The target was an archaeal L-2-amino-thiazoline-4-carboxylic acid hydrolase.

Target sequence: MVESMFDGVRRSYDLLILYVMKVIEQLGTDKALELLEDASKRQGVITAREMKRKLPDGLSTLDTGAEVYRRFMMDAGAEIKIHKRDETSVTFIIERCPFFESFLDVGVDCGMFLNGLCSNLTLPSIQATLNEFDSDLRVETVLTRESAEEFCLERVYMDI

Starting nanobody, numbered sequentially: QVQLVESGGGLVRPGGSLRLSCAASGSISDDIVYGWYRQAPGKQRELVARILEDGTTSYADSVKGRFTISRDNAKNAVYLQMNSLKPEDTAVYYCNALDTTFTPRDYWGQGTQVTVSS

Computed backbone of the complex, before any changes:
Amino acid sequence: MVESMFDGVRRSYDLLILYVMKVIEQLGTDKALELLEDASKRQGVITAREMKRKLPDGLSTLDTGAEVYRRFMMDAGAEIKIHKRDETSVTFIIERCPFFESFLDVGVDCGMFLNGLCSNLTLPSIQATLNEFDSDLRVETVLTRESAEEFCLERVYMDI
Amino acid sequence: QVQLVESGGGLVRPGGSLRLSCAASGSISDDIVYGWYRQAPGKQRELVARILEDGTTSYADSVKGRFTISRDNAKNAVYLQMNSLKPEDTAVYYCNALDTTFTPRDYWGQGTQVTVSS
Repeated sequence: MVESMFDGVRRSYDLLILYVMKVIEQLGTDKALELLEDASKRQGVITAREMKRKLPDGLSTLDTGAEVYRRFMMDAGAEIKIHKRDETSVTFIIERCPFFESFLDVGVDCGMFLNGLCSNLTLPSIQATLNEFDSDLRVETVLTRESAEEFCLERVYMDI
Repeated sequence: QVQLVESGGGLVRPGGSLRLSCAASGSISDDIVYGWYRQAPGKQRELVARILEDGTTSYADSVKGRFTISRDNAKNAVYLQMNSLKPEDTAVYYCNALDTTFTPRDYWGQGTQVTVSS
């Protein structure tokens, strides 16, 4: 179940990354990323509509943000755990990630051009989803893995 | 601001052992994450091992079972015990510190040479 979901997401993002690379080739990086960001914002609204029907009642604003992040990643088959929590933030450790493995599949060097996988492909969607719950919620990458066998740290926090 | 100074590099025969040390000084937060990286001639710098503030570790597959990262928070030090060394372990080894308290900030040492050769 989780492995099948993981592979399905990974293969879907293989196509997305290849498509984005074609758009970069035709329109340049800045325009391609602008279009991707716009699409991701629309996806975030769609995802938030679904999650609003499913989230438990009575969560604090921070816990709502953490649950949105958790569901987004778990639904993709990623392996995540809470690493650290304080009054204004929750930091997740991401062990296995289908989005990172998609870059490996297509052989894309996401160094200088993309500044990391999640900041251009997944974080805009997660941020857009968070915005539908509370405008003070933010998501950011704390530590980006350098290989599939390592982990990432990502943080949901309140901008106050 | 964090400064990192590596030591313990040197020349060793295949199958031998070395212990690298890294001393951190300056404004060391409780949320600091340490890592060891290495760079062989003509290759990109790669992560070898990482240790989080709570002791959680990760290792590159090429060193699992042979290398052990550890930290001593009282001394602000991080160590890399390297056993069963191979010629492909030859590289400059760099200590890295990531301060995760706020906006993440990286700090790097100057590197120490490890040479595994007959």

All structures were model-generated, and their binding effects were predicted rather than measured.

Model output for the first mutant, D31→F/L52→R/L98→H, indicated impaired binding to the target. The mutations removed a charge from CDR1 and replaced leucines in CDR2 and CDR3 with more polar residues. Neither this mutant nor the starting nanobody could be placed reliably on the target, so contacts could not explain the decline.

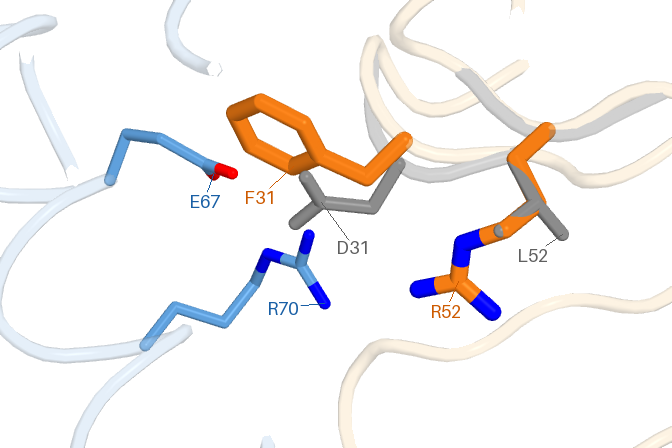
Binder mutations L52→R and D31→F near target E67 and R70, with the old binder overlaid on the new pose, old side chains gray, new ones orange and target residues blue. Throughout, dashed lines are the polar contacts of just the one model drawn; the text counts only contacts that most of the models share.

Our model estimated that D54→H/F102→D/P104→W diminished binding. CDR2 lost an acid, while CDR3 gained one along with a bulky tryptophan, but the binding orientation remained uncertain.

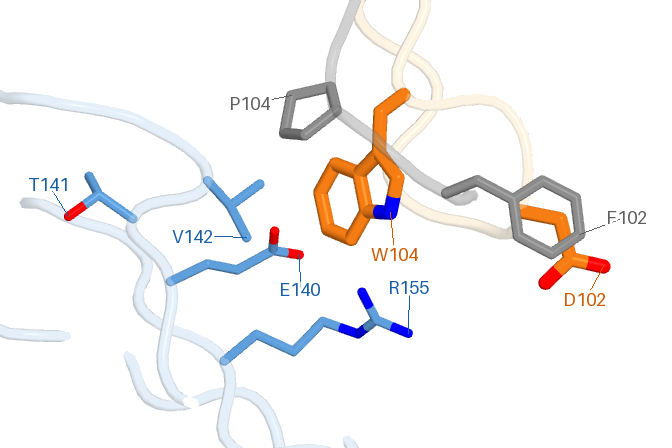
P104→W and F102→D near target E140, T141, V142 and R155.

Following L52→Y/E53→D/T101→D, the complex was predicted to show impaired binding. An aromatic ring and a shorter acid in CDR2, with an extra acid in CDR3, again gave no interpretable interface.

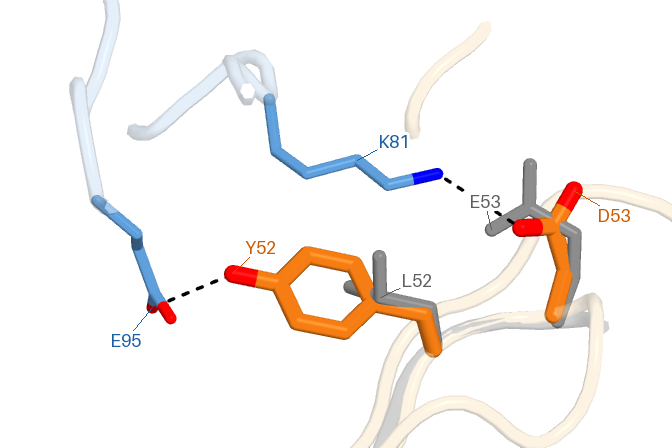
L52→Y and E53→D near target K81 and E95, with the old binder overlaid on the new pose.

Model output for T103→I pointed to weaker binding. Making this CDR3 residue more hydrophobic did not settle the pose, and the starting nanobody remained the parent sequence.

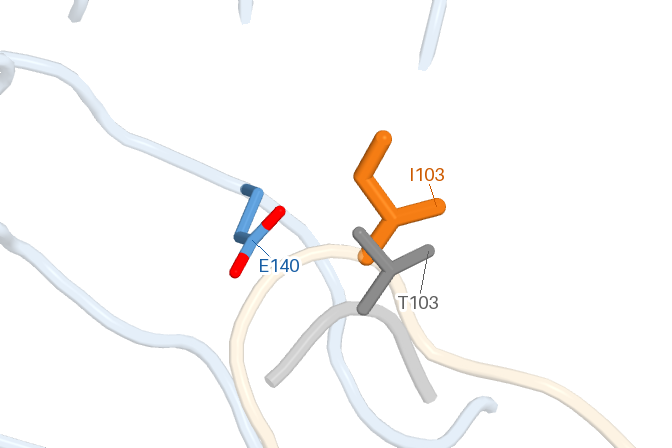
T103→I near target E140.

Our model estimated that S29→T/T56→R/T103→P boosted binding. A defined pose emerged, in which binder R56 in CDR2 lay against target I93, E95 and F151 and formed a salt bridge with E95. Arginine suits such a patch, offering a long stem for packing and a positive tip for the acid. Binder T29 and P103 made no consistent target contact, although effects on loop shape could not be excluded. All three mutations entered the parent sequence.

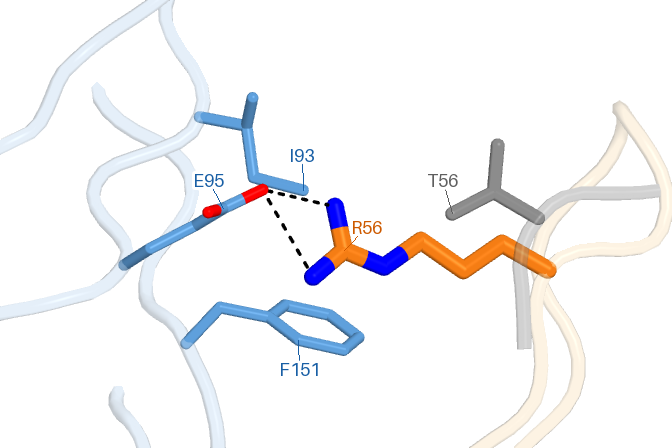
T56→R near target I93, E95 and F151.

Following R50→N, predicted binding fell sharply. Binder R50 in CDR2 had rested on target L143 and paired with E150. Asparagine lacks both its reach and its charge, which probably explains why the mutant had no dependable pose.

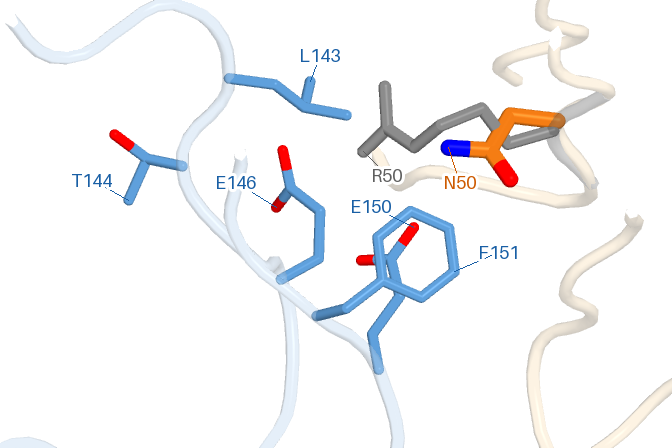
R50→N overlaid on the earlier pose, near target L143, E150 and F151.

Model output for F102→R indicated greatly improved binding, and the mutation was carried forward. Both the old and new CDR3 side chains packed against target E140 and Y157, while binder E53 gained packing against target K84. A positive residue plausibly suited acidic E140 better than a phenyl ring did, but no salt bridge appeared there, and the contacts only partly explained so large a gain.

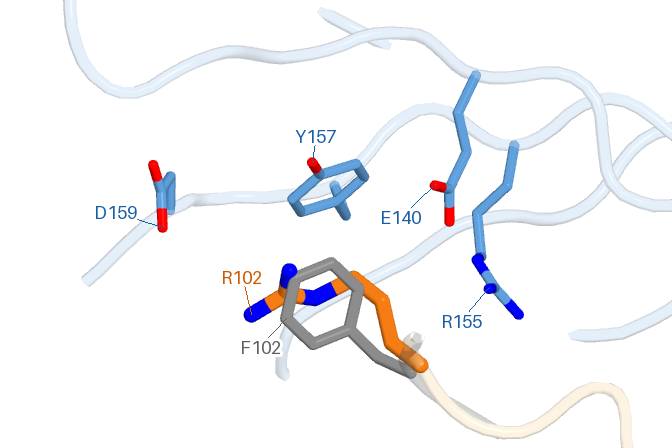
F102→R near target E140, R155, Y157 and D159.

Our model estimated that T101→N left binding about the same. Either small polar residue in CDR3 merely grazed target R155. Binder R102 lost its packing against target E140 at little apparent cost, and the parent sequence was retained.

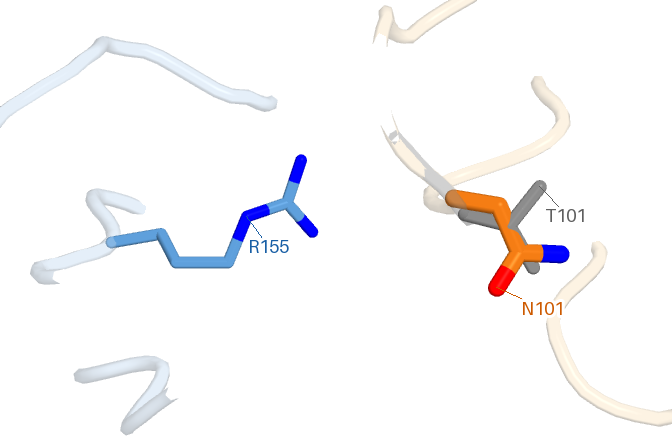
T101→N near target R155.

Following D31→L/R56→H/P104→D, the modelled complex showed severely impaired binding. In the parent sequence, binder D31 and R56 formed salt bridges with target K84 and E95, respectively, and binder P104 lay against target E140 and V142. The mutant gave up both bridging charges, introduced an acid that might repel E140, and could no longer be positioned reliably. These effects could not be separated.

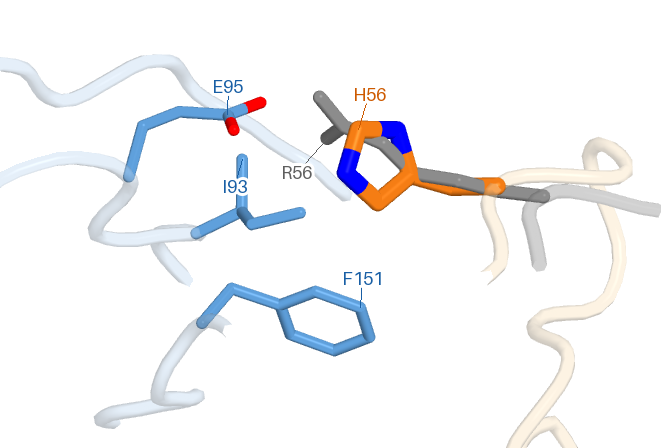
R56→H near target I93, E95 and F151.

Model output for R56→L/L98→D/T100→S showed much weaker binding. The orientation again became uncertain. Leucine could not preserve the bridge to target E95, and aspartate was probably a poor match for target V142 and L143, the hydrophobic pair beneath binder L98. Binder T100 had touched V142 and made a backbone hydrogen bond to target R155; serine keeps that backbone but has one less methyl group for packing.

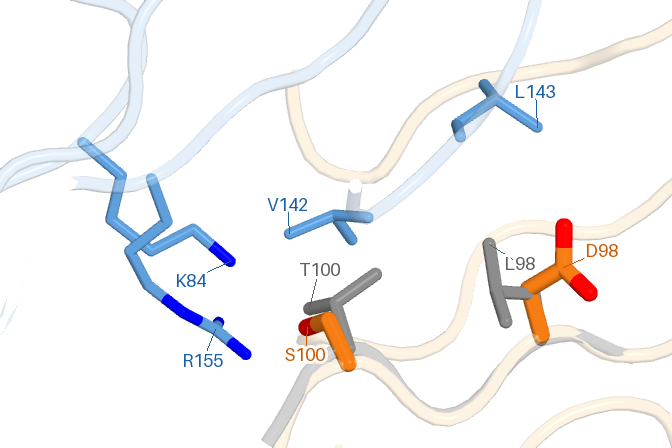
T100→S and L98→D overlaid on the earlier pose, near target K84, V142, L143 and R155.

Our model estimated that R56→G alone greatly diminished binding. Glycine lost the packing on target I93 and the bridge to E95. Other contacts shifted too: binder L47 moved from target E146 to E150, and binder S58 lost its hydrogen bond to E150. This mutant isolated the value of R56, which apparently outweighed any repulsion from nearby target K81.

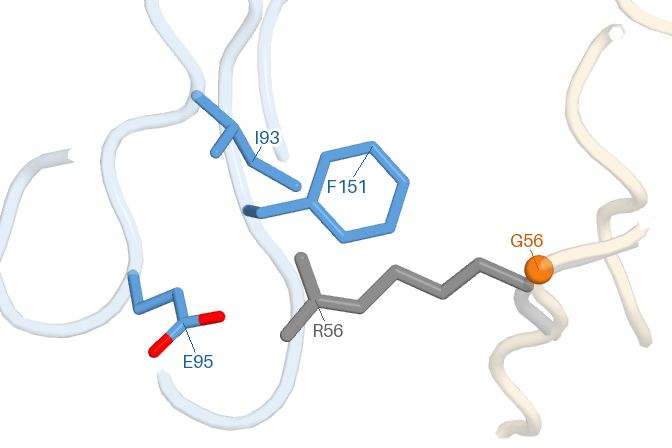
R56→G near target I93, E95 and F151.

Following R50→Y, the complex was predicted to bind far less well. The arginine had contacted target L143 and F151 and bridged to E150, whereas the mutant found no convincing pose. Since both asparagine and tyrosine fared badly here, neither polarity nor bulk seemed sufficient.

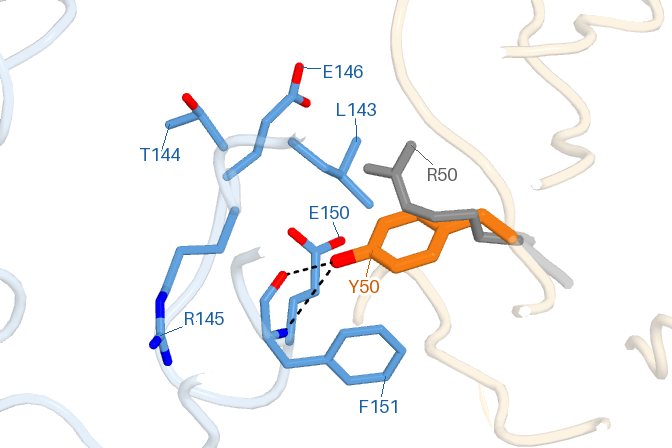
R50→Y near target L143, E150 and F151.

Model output for R50→K/E53→D/L98→Y indicated strongly impaired binding. Binder K50 kept the positive charge but only brushed target L143 and T144, with no bridge to E150. Binder D53 retained the hydrogen bond to target H83 and the bridge to K84, but lost the packing. Binder Y98 still covered target V142 and L143 and added a hydrogen bond to the V142 backbone, while binder R102 shifted from target E140 toward like-charged R155. Position 50 may therefore need arginine's reach and shape as well as its charge, though lysine was not tested alone.

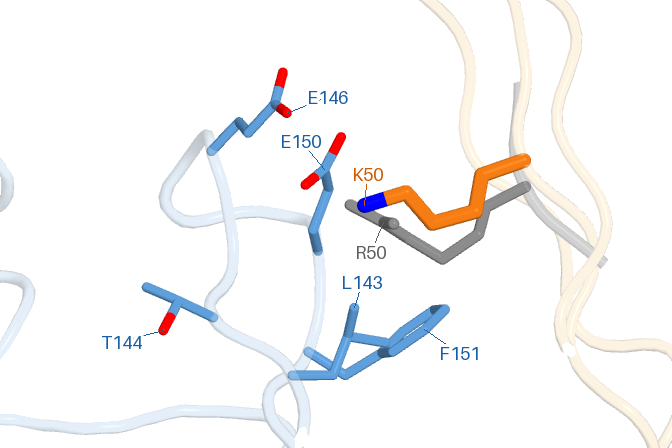
R50→K near target L143, T144, E150 and F151.

Our model estimated that D31→N did not appreciably change binding. The salt bridge from CDR1 to target K84 became a hydrogen bond, suggesting that a neutral polar partner was enough. The parent sequence kept D31.

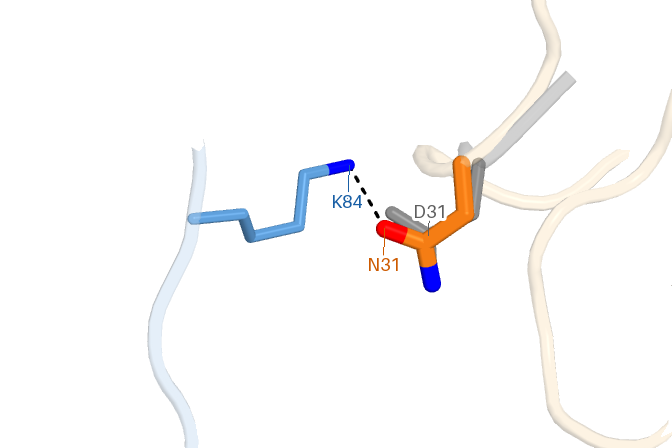
D31→N near target K84.

Following P104→S, predicted binding was essentially unchanged. This CDR3 residue traded packing on target E140 and V142 for a hydrogen bond to target R155, perhaps an even exchange. The mutation was not adopted.

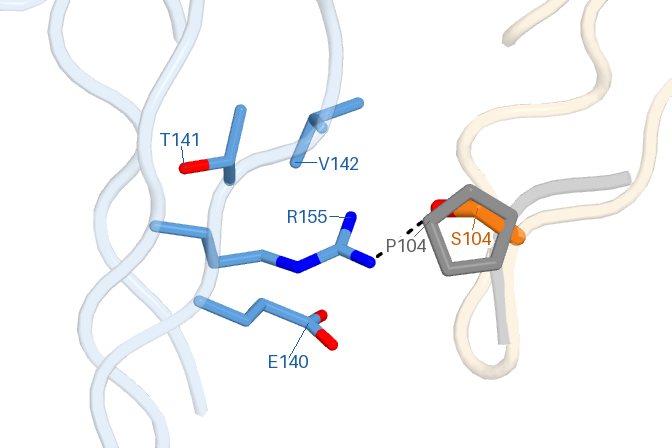
P104→S near target E140, T141, V142 and R155.

Model output for D54→N showed improved binding, and the mutant became the parent sequence. Both residues made only marginal contact from CDR2 to target H83, so direct contacts did not explain the gain. Removing a negative charge may have helped against a target surface rich in glutamates.

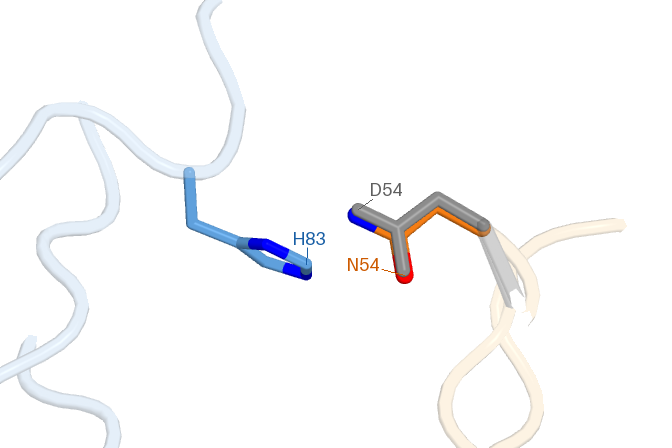
D54→N near target H83.

Our model estimated that T101→N, repeated in this new background, again made little difference to binding. The residue still only skimmed target R155, and threonine stayed.

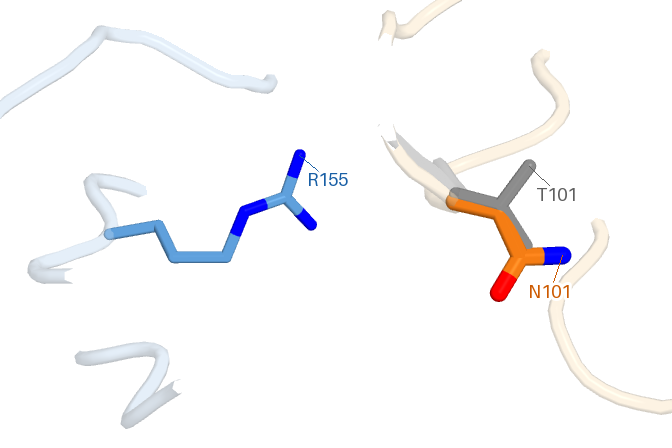
T101→N beside target R155.

Following D31→T/E53→F/T101→D, the modelled complex showed much poorer binding. Binder F53 packed against target H83, F151 and L153, but the hydrogen bond to H83 was gone, as were the bridges from binder D31 and E53 to target K84. Binder T31 scarcely reached K84, and D101 formed no bridge with target R155. The added hydrophobic contact seemingly could not offset the polar losses, although no single mutation could be blamed.

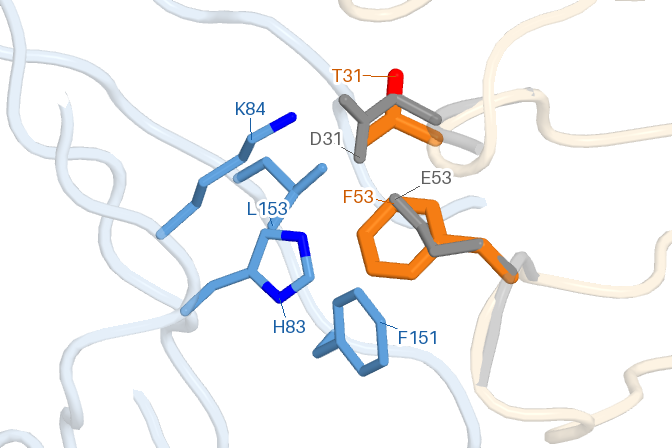
E53→F and D31→T near target H83, K84, F151 and L153, with the old binder overlaid on the new pose.

The best design overall carried S29→T/D54→N/T56→R/F102→R/T103→P. It was predicted to bind far better than the starting nanobody, with moderate confidence in its interface.

Final sequence: QVQLVESGGGLVRPGGSLRLSCAASGSITDDIVYGWYRQAPGKQRELVARILENGRTSYADSVKGRFTISRDNAKNAVYLQMNSLKPEDTAVYYCNALDTTRPPRDYWGQGTQVTVSS

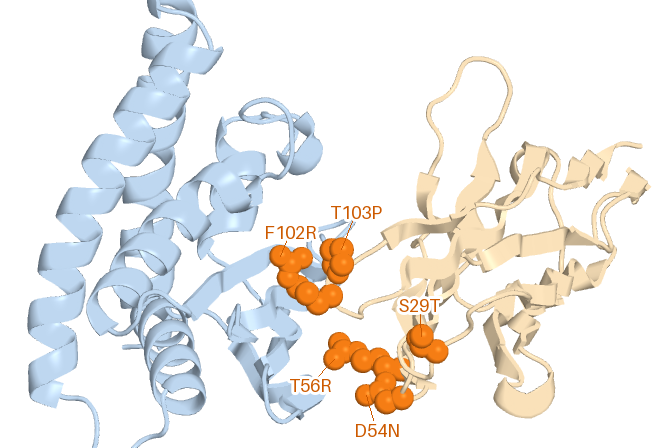
The whole final complex, with the target pale blue, the binder pale orange and side chains that differ from the start as orange spheres.

For this target, the predictions favored long, positive binder side chains that could pack against the surface while approaching its glutamates. Binder R50 bridged to target E150, binder R56 bridged to target E95, and binder R102 lay against target E140 while hydrogen bonding to Y157. Nonpolar contacts supported these arginines: binder L98 covered target V142 and L143, binder T100 also touched V142, and binder L52 rested on target H83 and F151. Target H83 and K84 were served by polar partners, with binder E53 engaging both and either aspartate or asparagine sufficing at binder position 31.

Elsewhere in the binder, the predictions preferred asparagine to aspartate at position 54 and tolerated asparagine at 101 and serine at 104. They argued most clearly against replacing R50 or R56. Less directly, through combined mutations, they also discouraged placing acids at positions 98 and 104 or leaving target K84 without a polar partner.